Designing an antibody Fv against a tetratricopeptide repeat protein

An aspartate set in a short, strongly acidic stretch is the most distinctive residue of this site. It belongs to our target, a tetratricopeptide repeat-containing protein from Actinomycetes.

Target sequence: MTETPEGPELRYDPHTLRETTTADAAPHVTRLQGEIRGADDETGELLARGDLVDLLRVTGALDEALDEANAAVDRAEIAGTAAQQHLARLRLARVQQWRGAFVESNPVYTELLAAASQFGPVVDAFTHQHAGENDFDQEHWDDAREHFARALAIRERLELDEAESSRTALRAVERRPREGS

Starting antibody Fv: VH: DVQLQESGPSLVKPSQTLSLTCSVTGDFMSLLKYSWIRKFPGNRLEYMGYVGPLGFAKYNPSLKSRISITRDTSKNQYYLDLNSVTTEDTATYYCANRGLAYWGQGTLVTVSA VL: DIVLTQSPATLSVTPGNSVSLSCRASQSVGNKLHWYQQKSHESPRLLIKAATNLISGIPSRFSGSGSGTDFTLSINSVETEDFGMYFCQQSESEPKTFGGGTKLEIK

Predicted structure:
Amino acid sequence: MTETPEGPELRYDPHTLRETTTADAAPHVTRLQGEIRGADDETGELLARGDLVDLLRVTGALDEALDEANAAVDRAEIAGTAAQQHLARLRLARVQQWRGAFVESNPVYTELLAAASQFGPVVDAFTHQHAGENDFDQEHWDDAREHFARALAIRERLELDEAESSRTALRAVERRPREGS
Amino acid sequence: DVQLQESGPSLVKPSQTLSLTCSVTGDFMSLLKYSWIRKFPGNRLEYMGYVGPLGFAKYNPSLKSRISITRDTSKNQYYLDLNSVTTEDTATYYCANRGLAYWGQGTLVTVSA
Amino acid sequence: DIVLTQSPATLSVTPGNSVSLSCRASQSVGNKLHWYQQKSHESPRLLIKAATNLISGIPSRFSGSGSGTDFTLSINSVETEDFGMYFCQQSESEPKTFGGGTKLEIK
């Protein structure tokens, strides 16, 4: 119930390439659960479910994040558009990546990358950015570099603030030796 | 492409809350961050703050908890609430993406008795 | 807060001549300094990002230079559509801040 006048800071760590926050998650989880129950339509429900998954992931509640990500994927399969299904699966793959469950995350990213351009450049860039982060966690530096460079090119063309995250990620990879060199 | 449009009252009385809506056209609002900016008479621009995908907002400290920026993702809308307004809050209010590359057309709000 | 000081406040120019607009930051902003144009009854329009990067669709007569605390927007061979307000804006430190503007007007 006690919120500060401004929300907690969400930062992108330039070394781990993970979002970090000092926020207490509990009031935000409660709010988002209420938004899920009170949503007027499936679009609102799926968006609130996605926000809940992301919040649980960034605050370290990875088991809960996984449960909610699976529920969101199931719900999107029943009631979501193809783009909503893509985004729900992207969030699930991110949770698995943060859990180190690459046996689960890798095949999902393969499928998502094959479909990424179908939903416009914003989704395309996010899919490549997160696929690159998945590769970065596995020390697959060349694949990570390629994905971050594609995300950056799209985000710069669109003049999106998120290009800074792609630059940070690309710099983090450039500090690593190239594979096969 | 992202298109932004401000709406709300053009006249607000002192001590009331100024409430504005930014309507966003374009897909995937949940992936982007959105800001409010105002321009005072005399051409001074002030960055007011932003709200991001998780609903986390960050505000200019000069607004001292009078400000709230929120989102309704199901409506592709962002909101500004500025409490306890005075005539010094008379300005043209803009919504924009956080990178300030895409701006709405702006809406003039006059605070007068 | 980082204060951005723009000079001159008003610049009168005959079309065809070239001008330079100055922005000075109260502390270093690296290259995170951006330039906007605002014409009467319009919203601000981003011209230059990160001190030097011309935005797609902006005429090549616009250019930016500088880093740290001293920045310049240059307009080579001013055209009649260039008259209006010009603002610099920094994104290095929160809160984002704007300069006071330079009015470019016809002489």

Numbering is sequential along each chain rather than by an antibody scheme, and the aspartate is target D161. All structures and changes in binding here are computed, not measured. Each candidate makes one substitution in the template, meaning the best design so far.

1. Heavy-chain A57->Q replaces an alanine in CDR-H2 that only grazes target E6 and G7. Our model estimates that the substitution leaves binding about unchanged. The glutamine rests against target E6 and hydrogen bonds to the backbone of target P5, perhaps gaining no more than it costs to fix a flexible side chain in place. The starting design remains the template.

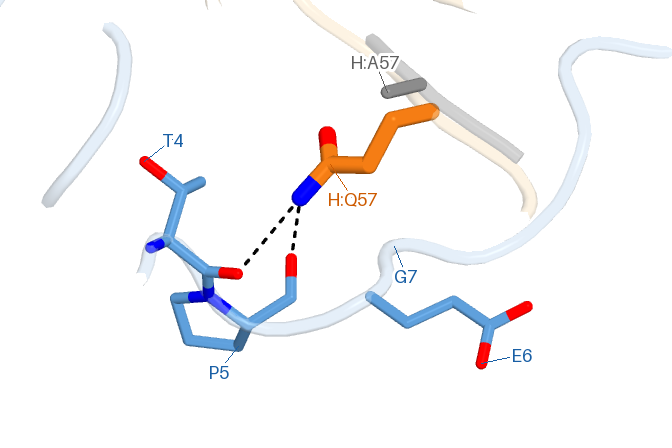
Heavy-chain A57->Q, with the old side chain in gray, the new one in orange, and target T4, P5, E6 and G7 in blue. Each close-up shows one of several predicted models, with close polar atoms joined by dashes; the discussion ignores those that don't recur across predictions.

2. Heavy-chain A57->S changes the same alanine, lightly in contact with target E6 and G7. In this variant, the predicted bond with the target is stronger than in the template. The serine only brushes target E6 and P8, while heavy-chain F56 and Y59 lose their packing against target L55 and E6, respectively. The contacts do not explain the gain. This candidate becomes the template.

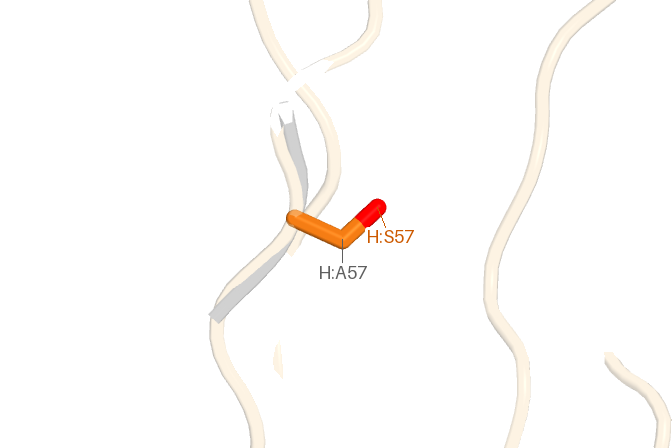
Heavy-chain A57->S, with no target residue near enough to be drawn.

3. Heavy-chain P53->K replaces a CDR-H2 proline that has no lasting contact with the target. Where this substitution is made, predicted affinity slips. The lysine forms a salt bridge with target D54 but also approaches target R94. That repulsion, or the loss of proline's rigidity, may outweigh the new bridge. The template keeps its proline.

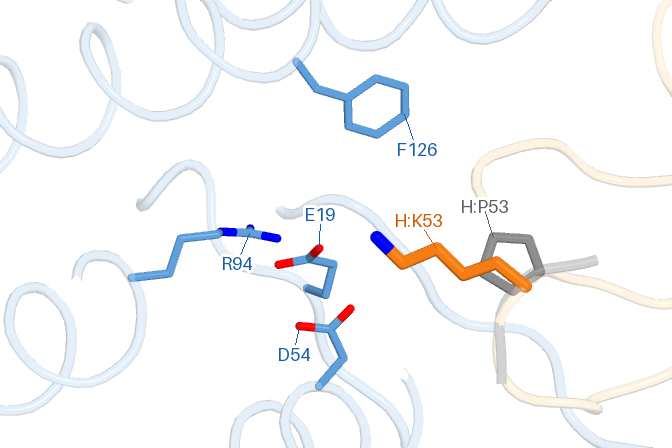
Heavy-chain P53->K, with target E19, D54, R94 and F126.

4. Heavy-chain S30->H changes a CDR-H1 serine that lies just within reach of target L47, D51 and R91. Set against the template, the variant is predicted to bind more weakly. The histidine leans on target L47, and heavy-chain F28 gains contact with target F119, so the extra packing apparently does not replace what serine offers. The serine stays.

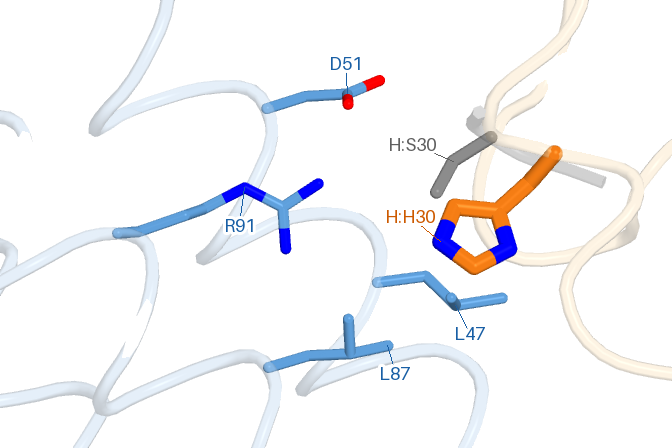
Heavy-chain S30->H, with target L47, D51, L87 and R91.

5. Heavy-chain L54->D replaces a CDR-H2 leucine that nestles against target L10, D51, D54 and L55, while its backbone hydrogen bonds to target R31. Following the substitution, the modelled complex is far less stable. The variant cannot be placed reliably on the target, so its contacts are unknown. Aspartate probably both removes hydrophobic packing and repels target D51 and D54. The leucine is retained.

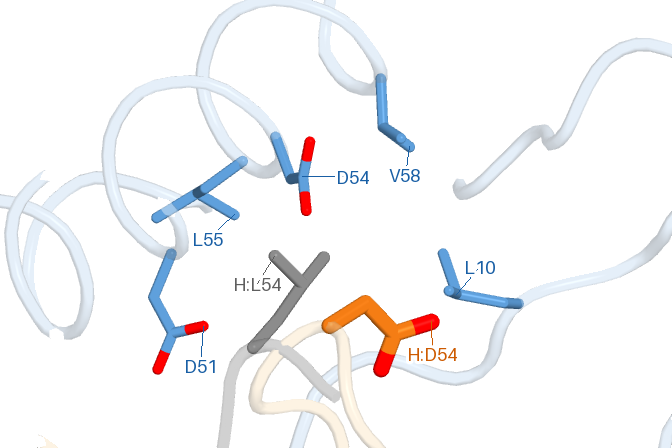
Heavy-chain L54->D, with target L10, D51, D54, L55 and V58.

6. Heavy-chain R98->S removes a CDR-H3 arginine that lies against target D161 and forms a salt bridge with it. Taken alone, this variant is expected to bind less tightly than the template. The serine still touches target D161 and hydrogen bonds to it, but a neutral hydroxyl is probably a poorer partner than a positive charge in such acidic surroundings. The template is unchanged.

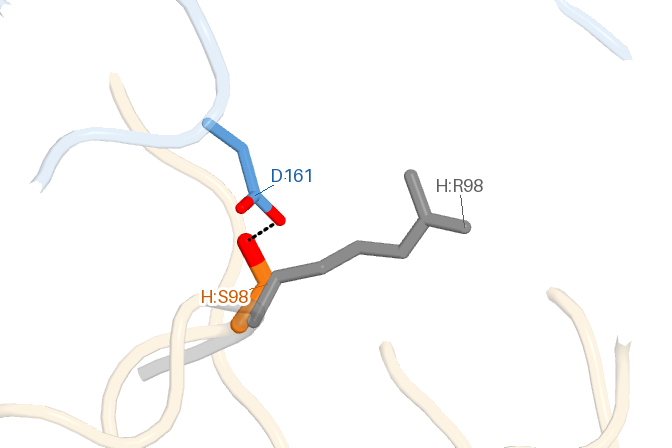
Heavy-chain R98->S, with target D161.

7. Heavy-chain L32->Y replaces a CDR-H1 leucine that rests on target L160. Our model estimates that this greatly diminishes binding. The tyrosine only skims target L160 and E162, and the antibody shifts on the target. Heavy-chain R98 loses its salt bridge to target D161, and heavy-chain Y102 its hydrogen bond to the backbone of target L158. The ring seems too large for the space, and the substitution is dropped.

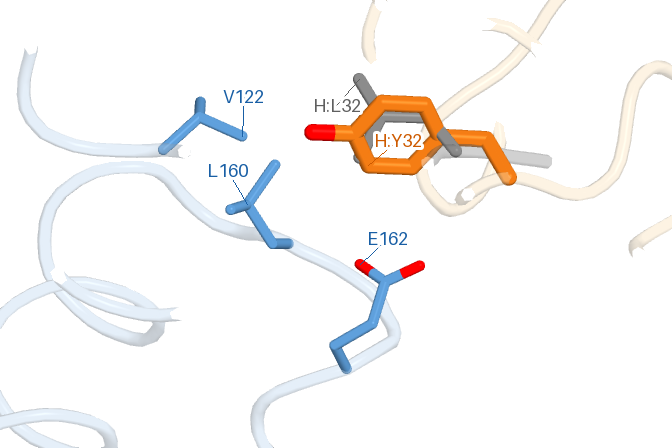
Heavy-chain L32->Y, with target V122, L160 and E162.

8. Heavy-chain S30->A takes the hydroxyl from the serine bordering target L47, D51 and R91. In this variant, the computed bond with the target is weaker than in the template. The alanine keeps only a faint contact with target L47. Since it adds no bulk, the hydroxyl itself probably helps, perhaps by suiting the charged neighbours or steadying the loop. We keep the serine.

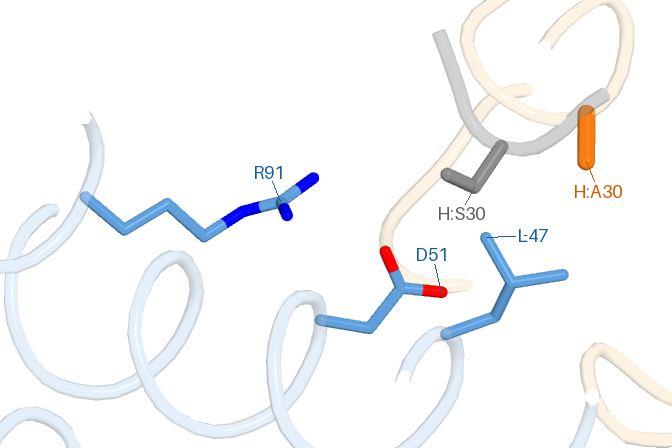
Heavy-chain S30->A, with target L47, D51 and R91.

9. Heavy-chain G99->D adds a side chain to a CDR-H3 glycine that scarcely meets target D161. Where this substitution is made, predicted affinity falls sharply. The new carboxylate sits near that of target D161, and heavy-chain Y102 loses its hydrogen bond to the backbone of target L158. Charge repulsion is the likely cause, and the template stands.

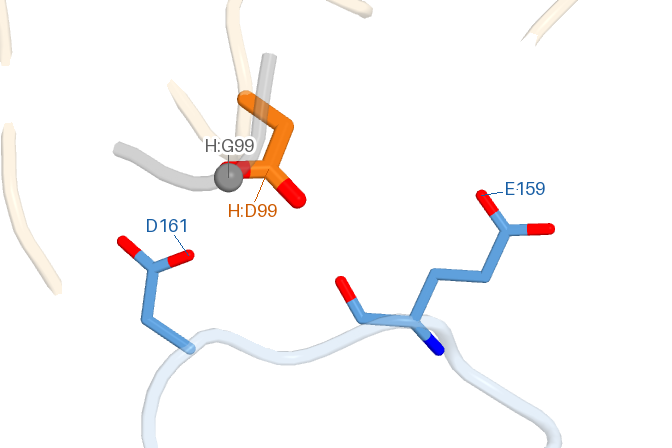
Heavy-chain G99->D, with target E159 and D161.

10. Heavy-chain S30->R puts a long, positive side chain in place of the serine beside target L47, D51 and R91. Compared with the template, the variant is predicted to bind far more weakly. The arginine lies against target L47 but forms no salt bridge with target D51. Its bulk, together with the missing hydroxyl, may account for the loss. It is not carried forward.

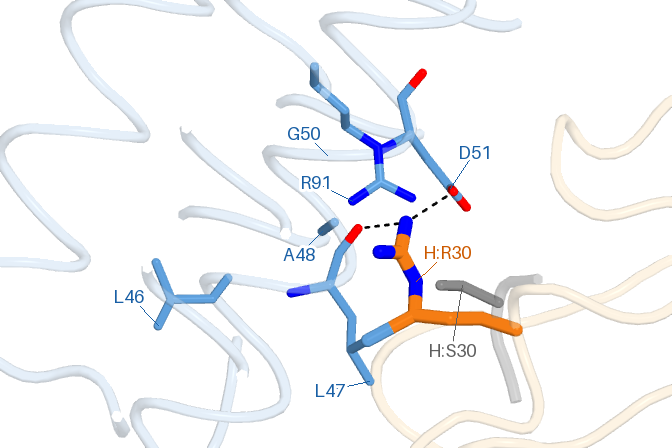
Heavy-chain S30->R, with target L46, L47, A48, G50, D51 and R91.

11. Light-chain K96->R exchanges a CDR-L3 lysine that makes no consistent contact with the target. Following the substitution, the modelled complex is more stable. The arginine forms a salt bridge with target D161, and heavy-chain N97 gains a hydrogen bond to the backbone of target E159. Meanwhile, heavy-chain R98 gives up its bridge to target D161, and heavy-chain T73 leaves target L47. The charge is unchanged, so arginine's longer reach and broad guanidinium group probably make the difference. This candidate is the new template.

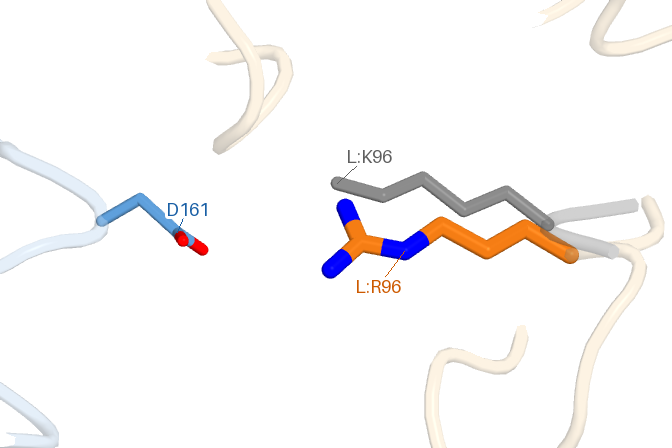
Light-chain K96->R, with target D161.

12. Heavy-chain F56->Y adds a hydroxyl to a CDR-H2 ring seated among target P8, E9, L10, A23 and H28. On its own, this change is expected to make the antibody bind less tightly. The tyrosine contacts target E6, P8 and E9, leaving the rest of that seat. Heavy-chain K58 loses its salt bridge to target E9, and heavy-chain L54 its backbone hydrogen bond to target R31. Accommodating the hydroxyl probably displaces the loop, so phenylalanine stays.

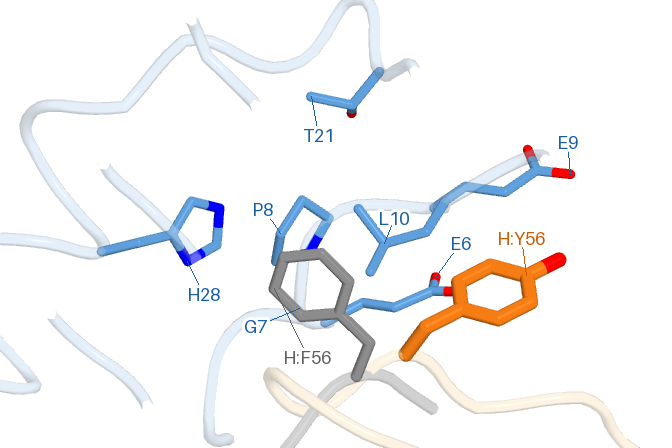
Heavy-chain F56->Y, with target E6, G7, P8, E9, L10, T21 and H28.

13. Heavy-chain S30->L replaces the serine, which in the present template only grazes target L47. Our model estimates that binding is greatly diminished. The leucine packs against target L47, while heavy-chain K33 loses a salt bridge to target D161 and heavy-chain N97 its hydrogen bond to target E159. Read with histidine, alanine and arginine, this suggests a position that needs to be both small and polar. The template keeps serine.

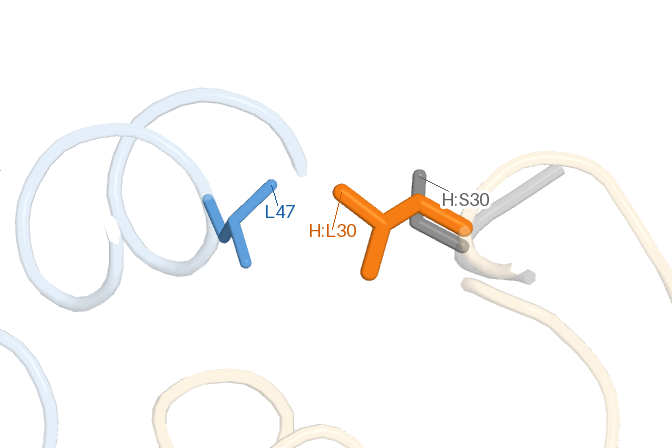
Heavy-chain S30->L, with target L47.

14. Heavy-chain G99->S changes the glycine that lightly touches target D161. In this variant, the predicted bond with the target is stronger than in the template. The serine hydrogen bonds to the backbone of target E159, and heavy-chain L32 gains contact with target F126. A small neutral donor can probably engage this acidic stretch without the repulsion that aspartate brings. This candidate becomes the template.

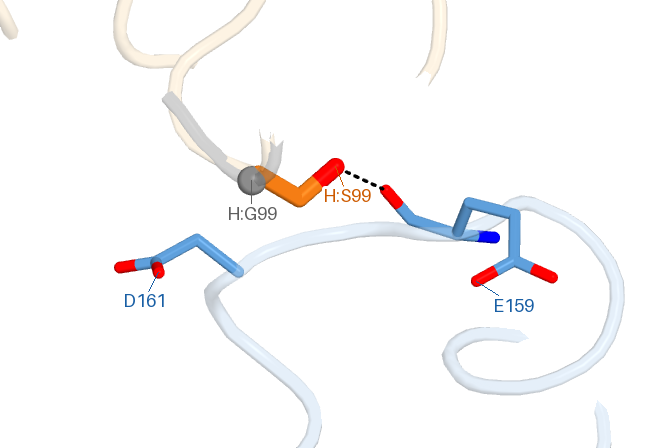
Heavy-chain G99->S, with target E159 and D161.

15. Heavy-chain L31->Y replaces a CDR-H1 leucine that sits against target F126. Where this substitution is made, computed affinity drops steeply. The tyrosine touches target L87 and F126, but heavy-chain L32 loses target F126, and heavy-chain N97 and Y102 lose their contacts with target E159. The larger ring seems to fit at its neighbours' expense. The leucine remains.

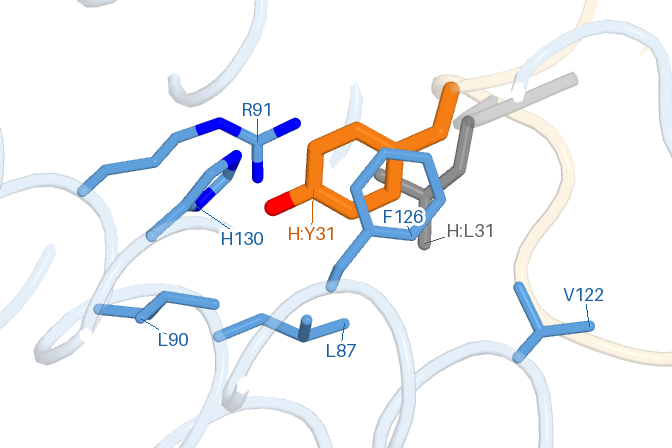
Heavy-chain L31->Y, with target L87, L90, R91, V122, F126 and H130.

16. Heavy-chain S99->D replaces the serine that hydrogen bonds to the backbone of target E159. Against the template, the variant is predicted to bind much more weakly. The aspartate rests on target L160, but it lacks that hydrogen bond and lies close to target D161. Heavy-chain N97 also loses its bond to target E159. As in candidate 9, like charges probably repel, and the serine is kept.

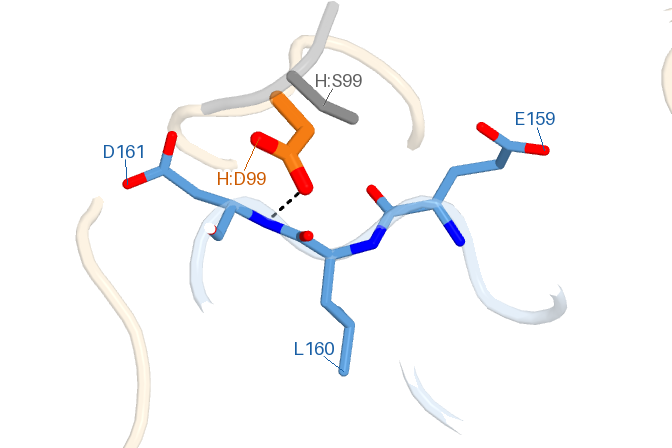
Heavy-chain S99->D, with target E159, L160 and D161.

The best design overall carries heavy-chain A57->S + heavy-chain G99->S + light-chain K96->R. It is predicted to bind far better than the starting Fv, and its interface is modelled with confidence.

Final design: VH: DVQLQESGPSLVKPSQTLSLTCSVTGDFMSLLKYSWIRKFPGNRLEYMGYVGPLGFSKYNPSLKSRISITRDTSKNQYYLDLNSVTTEDTATYYCANRSLAYWGQGTLVTVSA VL: DIVLTQSPATLSVTPGNSVSLSCRASQSVGNKLHWYQQKSHESPRLLIKAATNLISGIPSRFSGSGSGTDFTLSINSVETEDFGMYFCQQSESEPRTFGGGTKLEIK

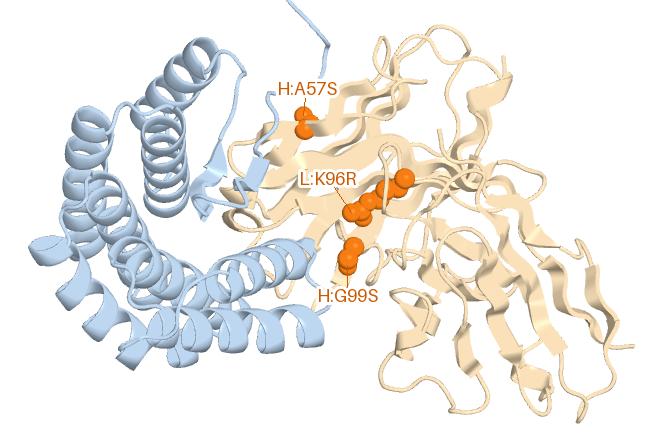
The whole final complex, with the target in pale blue, the antibody in pale orange, and the side chains that differ from the start as orange spheres.

What, then, does this target want? At its acidic stretch, the predictions favor positive charges and neutral hydrogen bond donors. Light-chain R96 and heavy-chain K33 pair with target D161, with heavy-chain R98 alongside. Light-chain K49 pairs with target E159, whose backbone is held by heavy-chain N97 and S99, while heavy-chain Y102 bonds to the backbone of target L158.

Elsewhere, the predictions favor closely fitted hydrophobic side chains. Heavy-chain F28, L31 and L32 cover the patch formed by target L87, V122, V123, F126 and L160, and heavy-chain L54 and F56 settle around target L10. Salt bridges from heavy-chain K58 to target E9 and from heavy-chain R71 to target D51 accompany this packing. Serine is the preferred residue among those tried at heavy-chain positions 30 and 57, although it makes little contact at either.

The predictions argue against aspartate at heavy-chain positions 54 and 99, tyrosine at heavy-chain positions 31, 32 and 56, lysine at heavy-chain position 53, and trading heavy-chain R98 for serine. A new contact is best judged together with the charges around it and the contacts it displaces.